# A helical minibinder on the strands of holo-[acyl-carrier-protein] synthase

A phenylalanine stands out from the β-strands of bacterial holo-[acyl-carrier-protein] synthase, the target here, surrounded by aliphatic side chains and small serines. The binder facing it is a helical protein of 77 residues.

Target sequence: MIGIGVDIVSIARMKETINRSGDIFLKRVFTEKEIENSLDHYNRDVYYSEIFAGKEAVFKSFCVKGDHRIEWQDIEILHGECGAPAVALKRYLRQLFDEKNGRKILLSLSWEPDTVIAFAALI

Starting binder: DDEREARIFAELARVLARIMRRNGLSTEEAAALFEAGLRRGDDDNIRDAARAYLAELERDGRPEDAAIIRRVLERHQ

In silico complex, binder last:
């Protein structure tokens, strides 16, 4: 058991960010596949809040020291056949996962009317 | 806002219970994850998550498991 991360995201704040920054924000944070998948979701603001909170929780589970910034595009969260979130790691985080002898990233996402909660475990 | 915090706390407990159940994680394995996160000491959300999981174990009548999580929280006050 290597680490955990928890993140809590305001859906209203996500909506404001998307309205203000539009495609610049979306393309900086979300992968092309994540953006494509948003079109199938009943609520875009909930969807992006879930993926954003998931990326933050996953990054936190690595317990990276110092001011190392998250590279949002290096964490891709897609949903499998049963709807469970699946995490793909790229570049630095993939290398760090291997260096820590990681076996799996566990991710659970949920939401309340105005809040998204993400929990990630690096095992 | 107290009601909102209570709903967030309850939902955090449900998210944790789901991930543990789906992946067959023991309470000892959950405790090891909380220990690793709390040792860092820079994220109150991890402490809140451990407290939420403890409350869930107590409500489900699992006092031996709850004691494991309680000890982790006590070590990291």
């Amino acid at each position: 058991m290597i680490g955990i991360g928890v993140d809590i995201v305001s859906i209203a704040r996500m909506k404001e960010t998307i309205n203000r920054s539009g495609d610049i924000f979306l393309k900086r944070v979300f992968t092309e596949k994540e953006i494509e998948n948003s079109l199938d979701h009943y609520n875009r603001d909930v969807y992006y809040s879930e993926i954003f909170a998931g990326k933050e929780a996953v990054f936190k589970s690595f317990c990276v020291k110092g001011d190392h910034r998250i590279e949002w595009q290096d964490i891709e969260i897609l949903h499998g056949e049963c709807g469970a979130p699946a995490v793909a790691l790229k570049r630095y985080l993939r290398q760090l996962f291997d260096e820590k002898n990681g076996r799996k990233i566990l991710l659970s996402l949920s939401w309340e009317p105005d809040t998204v909660i993400a929990f990630a475990a690096l095992i | 806002d107290d009601e909102r915090e209570a709903r967030i706390f309850a939902e955090l407990a449900r998210v944790l219970a789901r991930i543990m159940r789906r992946n067959g994680l023991s309470t000892e394995e959950a405790a090891a994850l909380f220990e690793a996160g709390l040792r860092r000491g820079d994220d109150d959300n991890i402490r809140d998550a451990a407290r939420a999981y403890l409350a869930e174990l107590e409500r489900d009548g699992r006092p031996e498991d709850a004691a494991i999580i309680r000890r982790v929280l006590e070590r990291h006050q």

That phenylalanine is the target's F119, and binder helix 1 covers it with V15, L16 and I19. Earlier in the helix, R4 and E11 hydrogen-bond to target T115 and S110, respectively. Binder helices 2 and 3 lie along target M1, I4 and V6 and extend toward its K60 and C63.

All structures and effects here are computed rather than measured, with each effect drawn from a comparison of predicted interfaces. Every candidate is made from, and judged against, the best design so far, called the parent sequence.

## Helices 2 and 3 along the target's first strand

The first candidate, R40→N/I46→L, is predicted to bind more tightly. Both positions keep their partners, N40 against target C63 and L46 against target I4. Around them, binder L12 and A49 gain contact with target F119 and N45 reaches target I8, while D43 loses its salt bridge to target K60. Broader nonpolar packing may outweigh the lost charge pair, though neither edit can be credited alone. Both are carried forward.

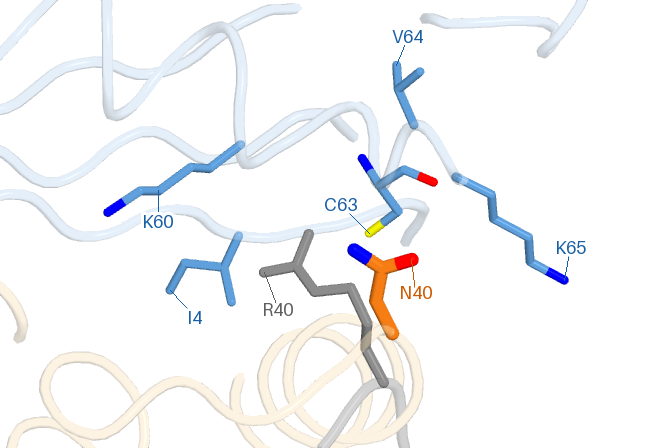
R40→N is shown near target K60, C63 and V64, with the old side chain gray, the new one orange and target residues blue. Only one of the repeated predictions is pictured each time, with dashes for its possible hydrogen bonds; only those that persist from model to model count as bonds in the text.

With L33→F/D43→E, predicted binding is greatly reduced, and the binder has no reliable placement. In the parent sequence, L33 nestles among target M1, G3, I4 and A121, whereas D43 only grazes target K60. A ring too bulky for the leucine's niche is a plausible cause, but the glutamate may contribute.

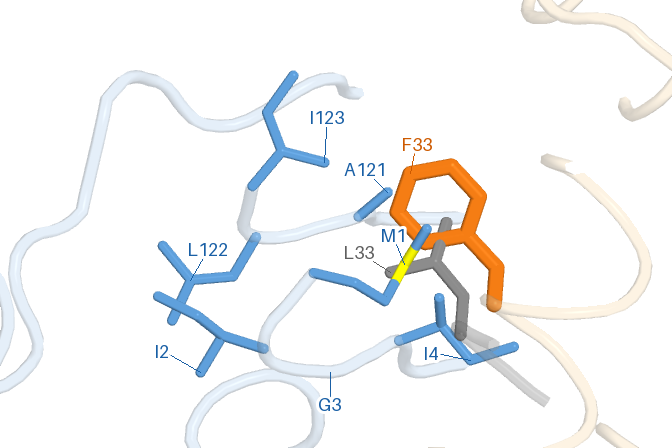
L33→F is shown among target M1, G3, I4 and A121.

## Helix 1 across the serines

V15→F/L16→I is predicted to weaken binding. F15 keeps the valine's partners, target S108 and F119, and spreads onto L109, S110 and I117, while binder I16 stays on F119. However, binder R18 loses a hydrogen bond to target S108, and I19 leaves target L107. The larger side chain may gain its contacts at its neighbours' expense.

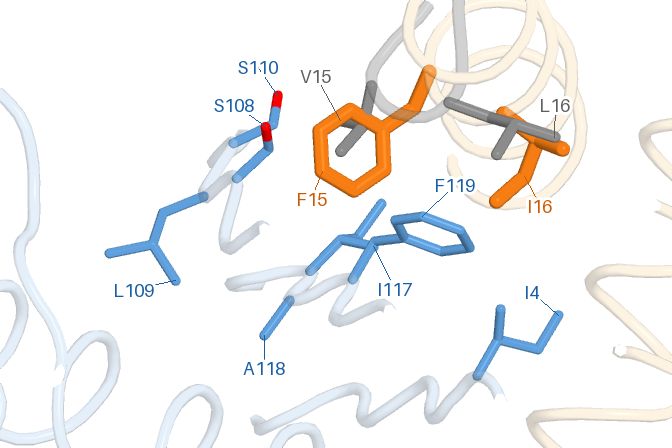
V15→F/L16→I is shown against target S108, S110, I117 and F119.

The candidate E11→Y/V15→I is predicted to bind far more weakly. Tyrosine removes an acid from beside target E112, but gives up the hydrogen bond to target S110 and the packing on I117. Binder I15 merely brushes the serines, and I19 loses target L106 and L107. Helix 1 appears to sit less closely on the strands, and the parent sequence stays.

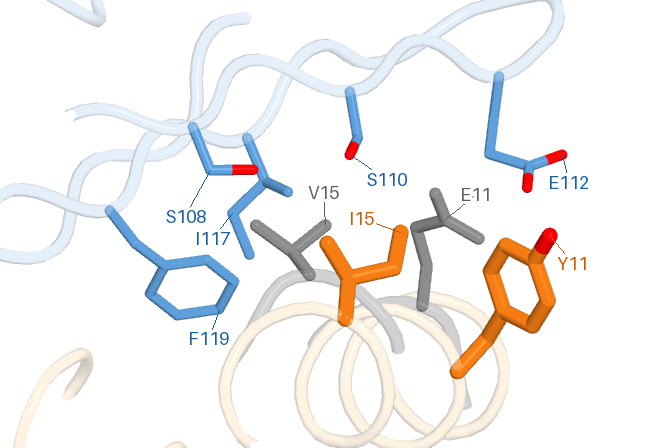
E11→Y/V15→I is shown with target S108, S110, E112 and F119.

## The N-terminal end of helix 1

Predicted binding is improved by D2→P/E5→R. Neither original residue has a steady target contact, P2 has none either, and R5 only skims target I8. Farther along, binder I8 and F9 gain packing on target I117, and F9 also meets target I8. Binder E11 loses its hold on target S110 but escapes the like charge of E112. The benefit looks indirect, perhaps a reseating of the helix, whose first turn can accommodate proline. Both edits enter the parent sequence.

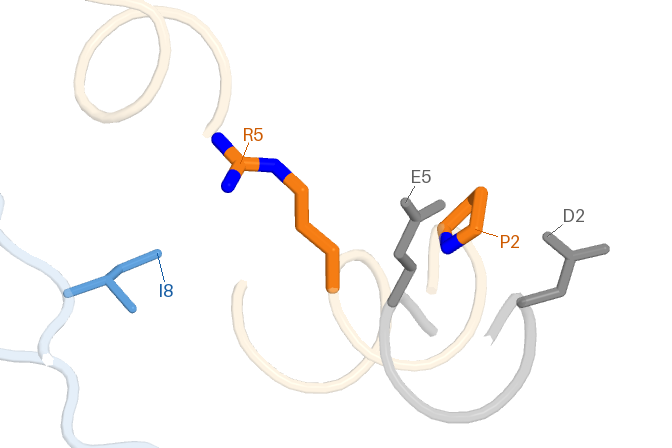
D2→P/E5→R is shown with target I8.

I8→W/G37→S is predicted to bind more weakly. The tryptophan retains target T115 and I117 and adds the target's I8 and E112. Serine hydrogen-bonds to the backbone of target I4, a residue the glycine hardly reaches. Against these gains, binder R4 loses its hydrogen bond to target T115 and L12 comes off I117, which may matter more.

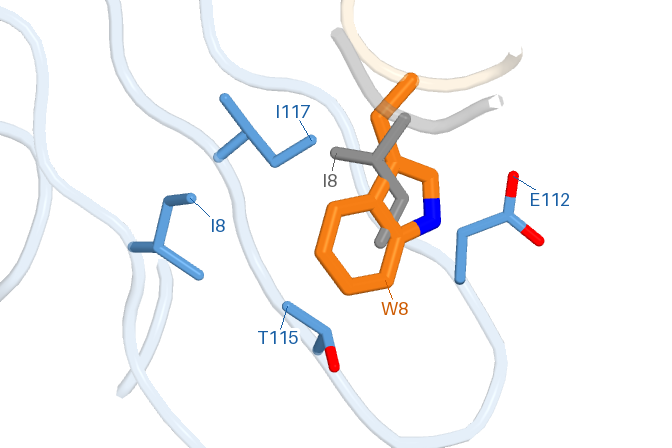
Binder I8→W is shown beside target I8, E112, T115 and I117.

R4→N/A49→D sharply reduces predicted binding and leaves no dependable model of the complex. The parent's R4 hydrogen-bonds to target T115 and the backbone of P113, which a shorter asparagine may fail to reach. Binder A49 lies at the edge of target V6, an unwelcoming neighbour for a carboxylate. Either edit could be responsible.

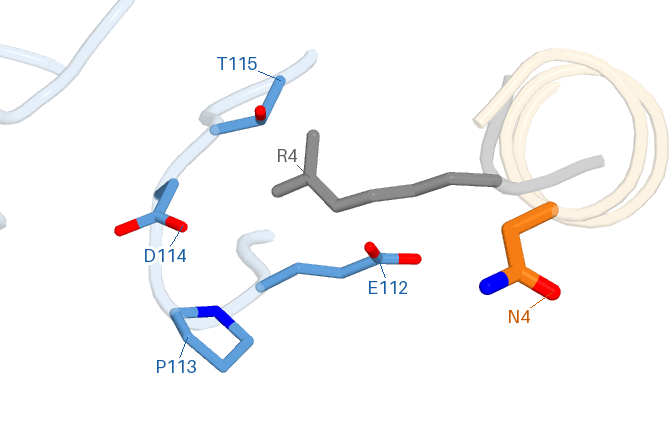
R4→N is shown near target P113, D114 and T115.

## The F119 patch and its flanks

L16→F/R71→E is predicted to weaken binding. F16 keeps the leucine's contact with target F119 and extends to target I4, while binder A32 picks up target M1. Position 71, on helix 4, has no steady contact before or after. These contacts do not explain the decline.

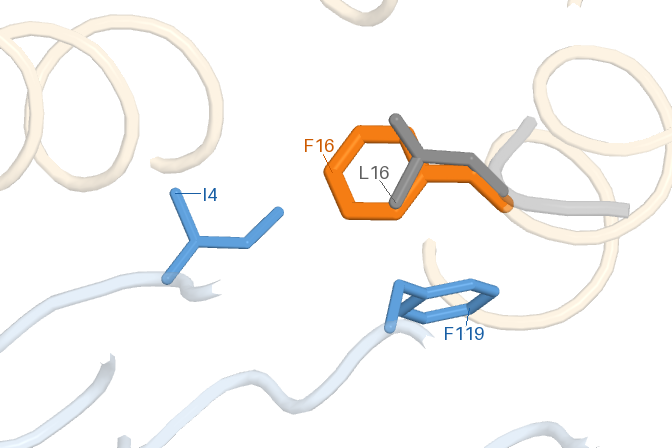
L16→F is shown with target I4 and F119.

Combining I8→W/L16→F gives a candidate predicted to bind much more weakly. W8 adds target E112 to the isoleucine's partners, and F16 again spans target I4 and F119. Binder R4 loses its bond to target T115, and F9 leaves target I117. Two enlarged side chains on one helical face may be hard to seat together in this parent sequence.

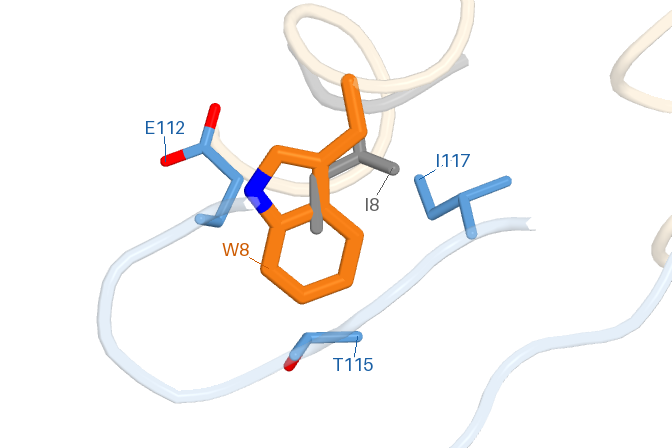
Binder I8→W is shown against target E112, T115 and I117.

For E29→F/N45→I, predicted binding is reduced by a wide margin. In the parent sequence, E29 rests on target M1, and N45 on target V6 and I8. Hydrophobic replacements might seem suited to such partners, but the edited binder cannot be placed with confidence, so there are no new contacts to explain the loss.

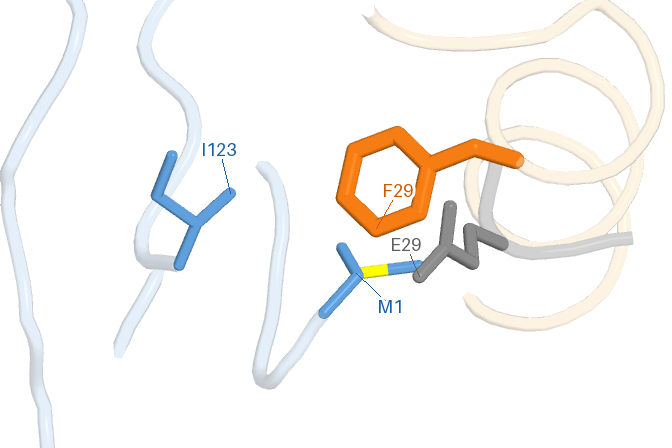
E29→F is shown near target M1 and I123.

I8→W/L12→Q is predicted to bind more weakly. Q12 preserves the leucine's packing on target I117 and F119 and adds a hydrogen bond to S110, while W8 spreads over target S110 to E112 and T115 to I117. Meanwhile binder R4 loses its bond to target T115, I19 leaves target F119, and L33 leaves target I123. Local gains again seem to cost contacts elsewhere.

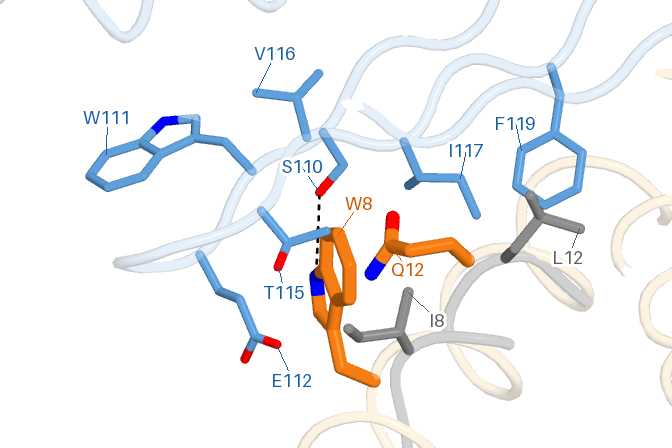
Binder I8→W/L12→Q is shown with target S110, W111, E112, I117 and F119.

L12→Q/L16→F is predicted to strengthen binding. Q12 hydrogen-bonds to target S108 and S110, as leucine cannot, and still packs against I117 and F119. F16 extends beyond the leucine's F119 contact to target L106, A120 and A121, rather than toward I4. The gain comes despite binder R4 losing its bond to target T115 and I19 leaving F119.

Each edit has appeared with other partners in candidates predicted to bind more weakly, which suggests that they cooperate. Glutamine anchored on the serines may position the helix so that the ring finds a better seat. Both are carried forward.

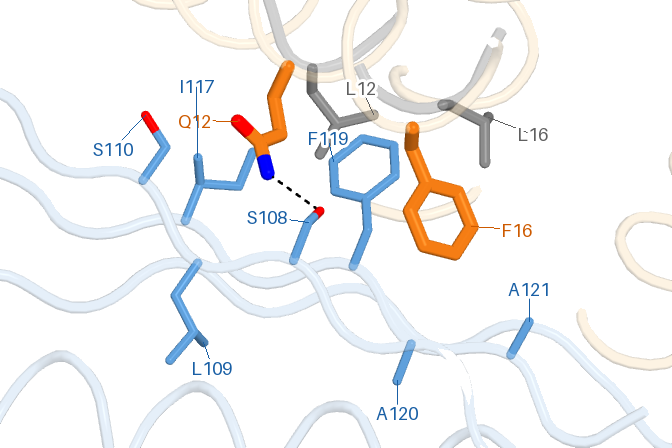
L12→Q/L16→F is shown with target S108, S110, F119, A120 and A121.

A13→R/N45→L is predicted to weaken binding severely. The alanine lightly touches target F119, and arginine finds no steady partner. L45 trades the asparagine's contact with target V6 for target D7 and I8. Binder Q12 also loses its bond to target S108, and F16 shifts from target L106 toward I4, suggesting a disturbance that reaches the centre of the interface. Neither edit is kept.

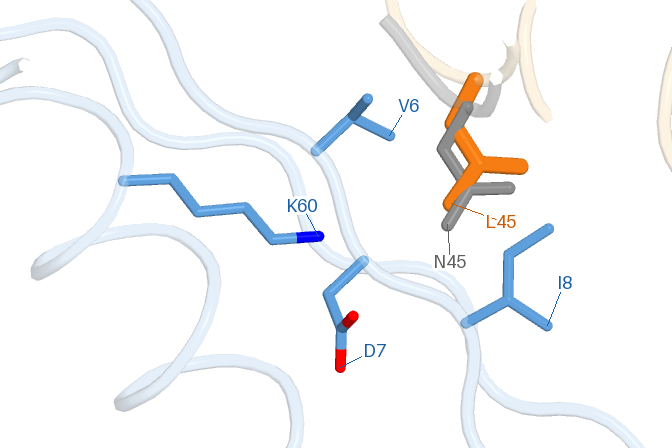
N45→L is shown beside target V6, D7, I8 and K60.

## The edge around target E112 and T115

On the current parent sequence, I8→W/G37→S leaves predicted binding essentially unchanged. W8 adds target S110, W111 and V116 to the isoleucine's partners, and S37 again bonds to the backbone of target I4. Binder F9 gains target V6, I8 and F119, but Q12 loses its S108 bond and F119 packing. The same pair may cost less than before because this parent already lacks the bond from binder R4 to target T115. It is not adopted.

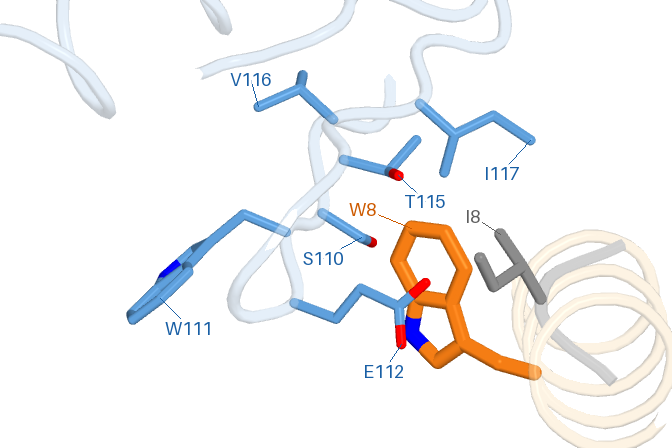
Binder I8→W is shown among target S110, W111, E112, T115, V116 and I117.

I8→W/R71→E is predicted to bind about as tightly as the parent sequence, which stays in place. Position 71 remains without a steady contact, and W8 covers the same widened patch. Binder F9 gains the same packing, while Q12 loses its bond to target S108 and I19 leaves target L106. Gains and losses appear to cancel.

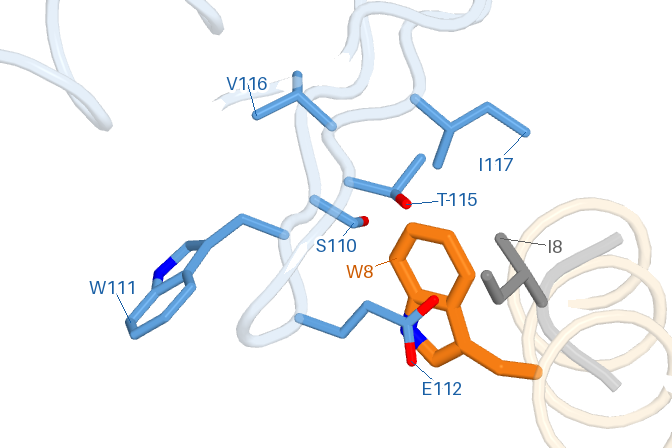
Binder I8→W is shown facing target S110 to E112 and T115 to I117.

With I8→W/A32→E, predicted binding is again about unchanged. E32 reaches target M1, where the alanine has no steady contact, and W8 adds target S110 and W111. Once more binder F9 packs more widely as Q12 gives up target S108 and F119. That recurring exchange suggests that tryptophan redistributes contacts without a net benefit, and the parent sequence is retained.

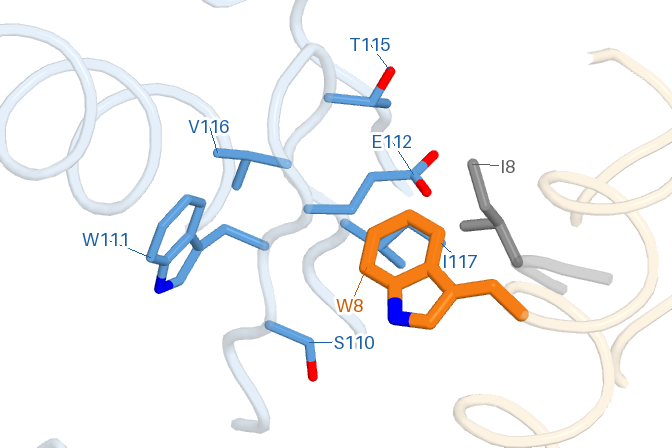
Binder I8→W is shown next to target S110, W111, E112 and I117.

## What the target wants from a binder

The best design carries D2→P/E5→R/L12→Q/L16→F/R40→N/I46→L. It is predicted to bind far more tightly than the starting binder, and its interface is modelled with confidence.

Final binder: DPERRARIFAEQARVFARIMRRNGLSTEEAAALFEAGLRNGDDDNLRDAARAYLAELERDGRPEDAAIIRRVLERHQ

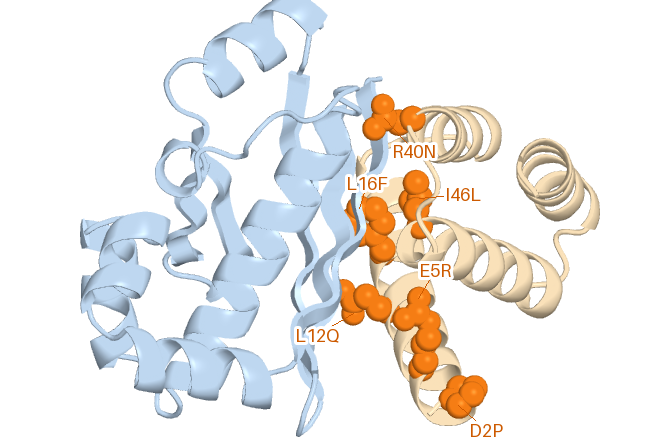
The whole final complex is shown with the target pale blue, the binder pale orange and side chains that differ from the start as orange spheres.

The predictions favor a first helix that matches the mixed chemistry of the strands. At its centre, glutamine at binder position 12 hydrogen-bonds to target S108 and S110, and phenylalanine at 16 covers target L106, F119, A120 and A121. These two are favored only as a pair. On either side, binder I8 and F9 supply nonpolar packing against target I117, and I19 against target L106, while N23 hydrogen-bonds to target K104.

Across the interface, the favored design surrounds target I4 with hydrophobic L33, F34 and L46, sets N40 against target C63, and places N45 and a small A49 on target V6. Proline and arginine at binder positions 2 and 5 are favored together despite little direct contact.

The predictions argue against enlarging binder V15, and no candidate with tryptophan at position 8 improves on its parent. They also counsel caution with aromatics at 11, 29 or 33, branched hydrophobics at 45, a shorter residue at 4 or an acid at 49, although each was tried only alongside another edit. Above all, they favor side chains that fit together over those that simply touch more of the target.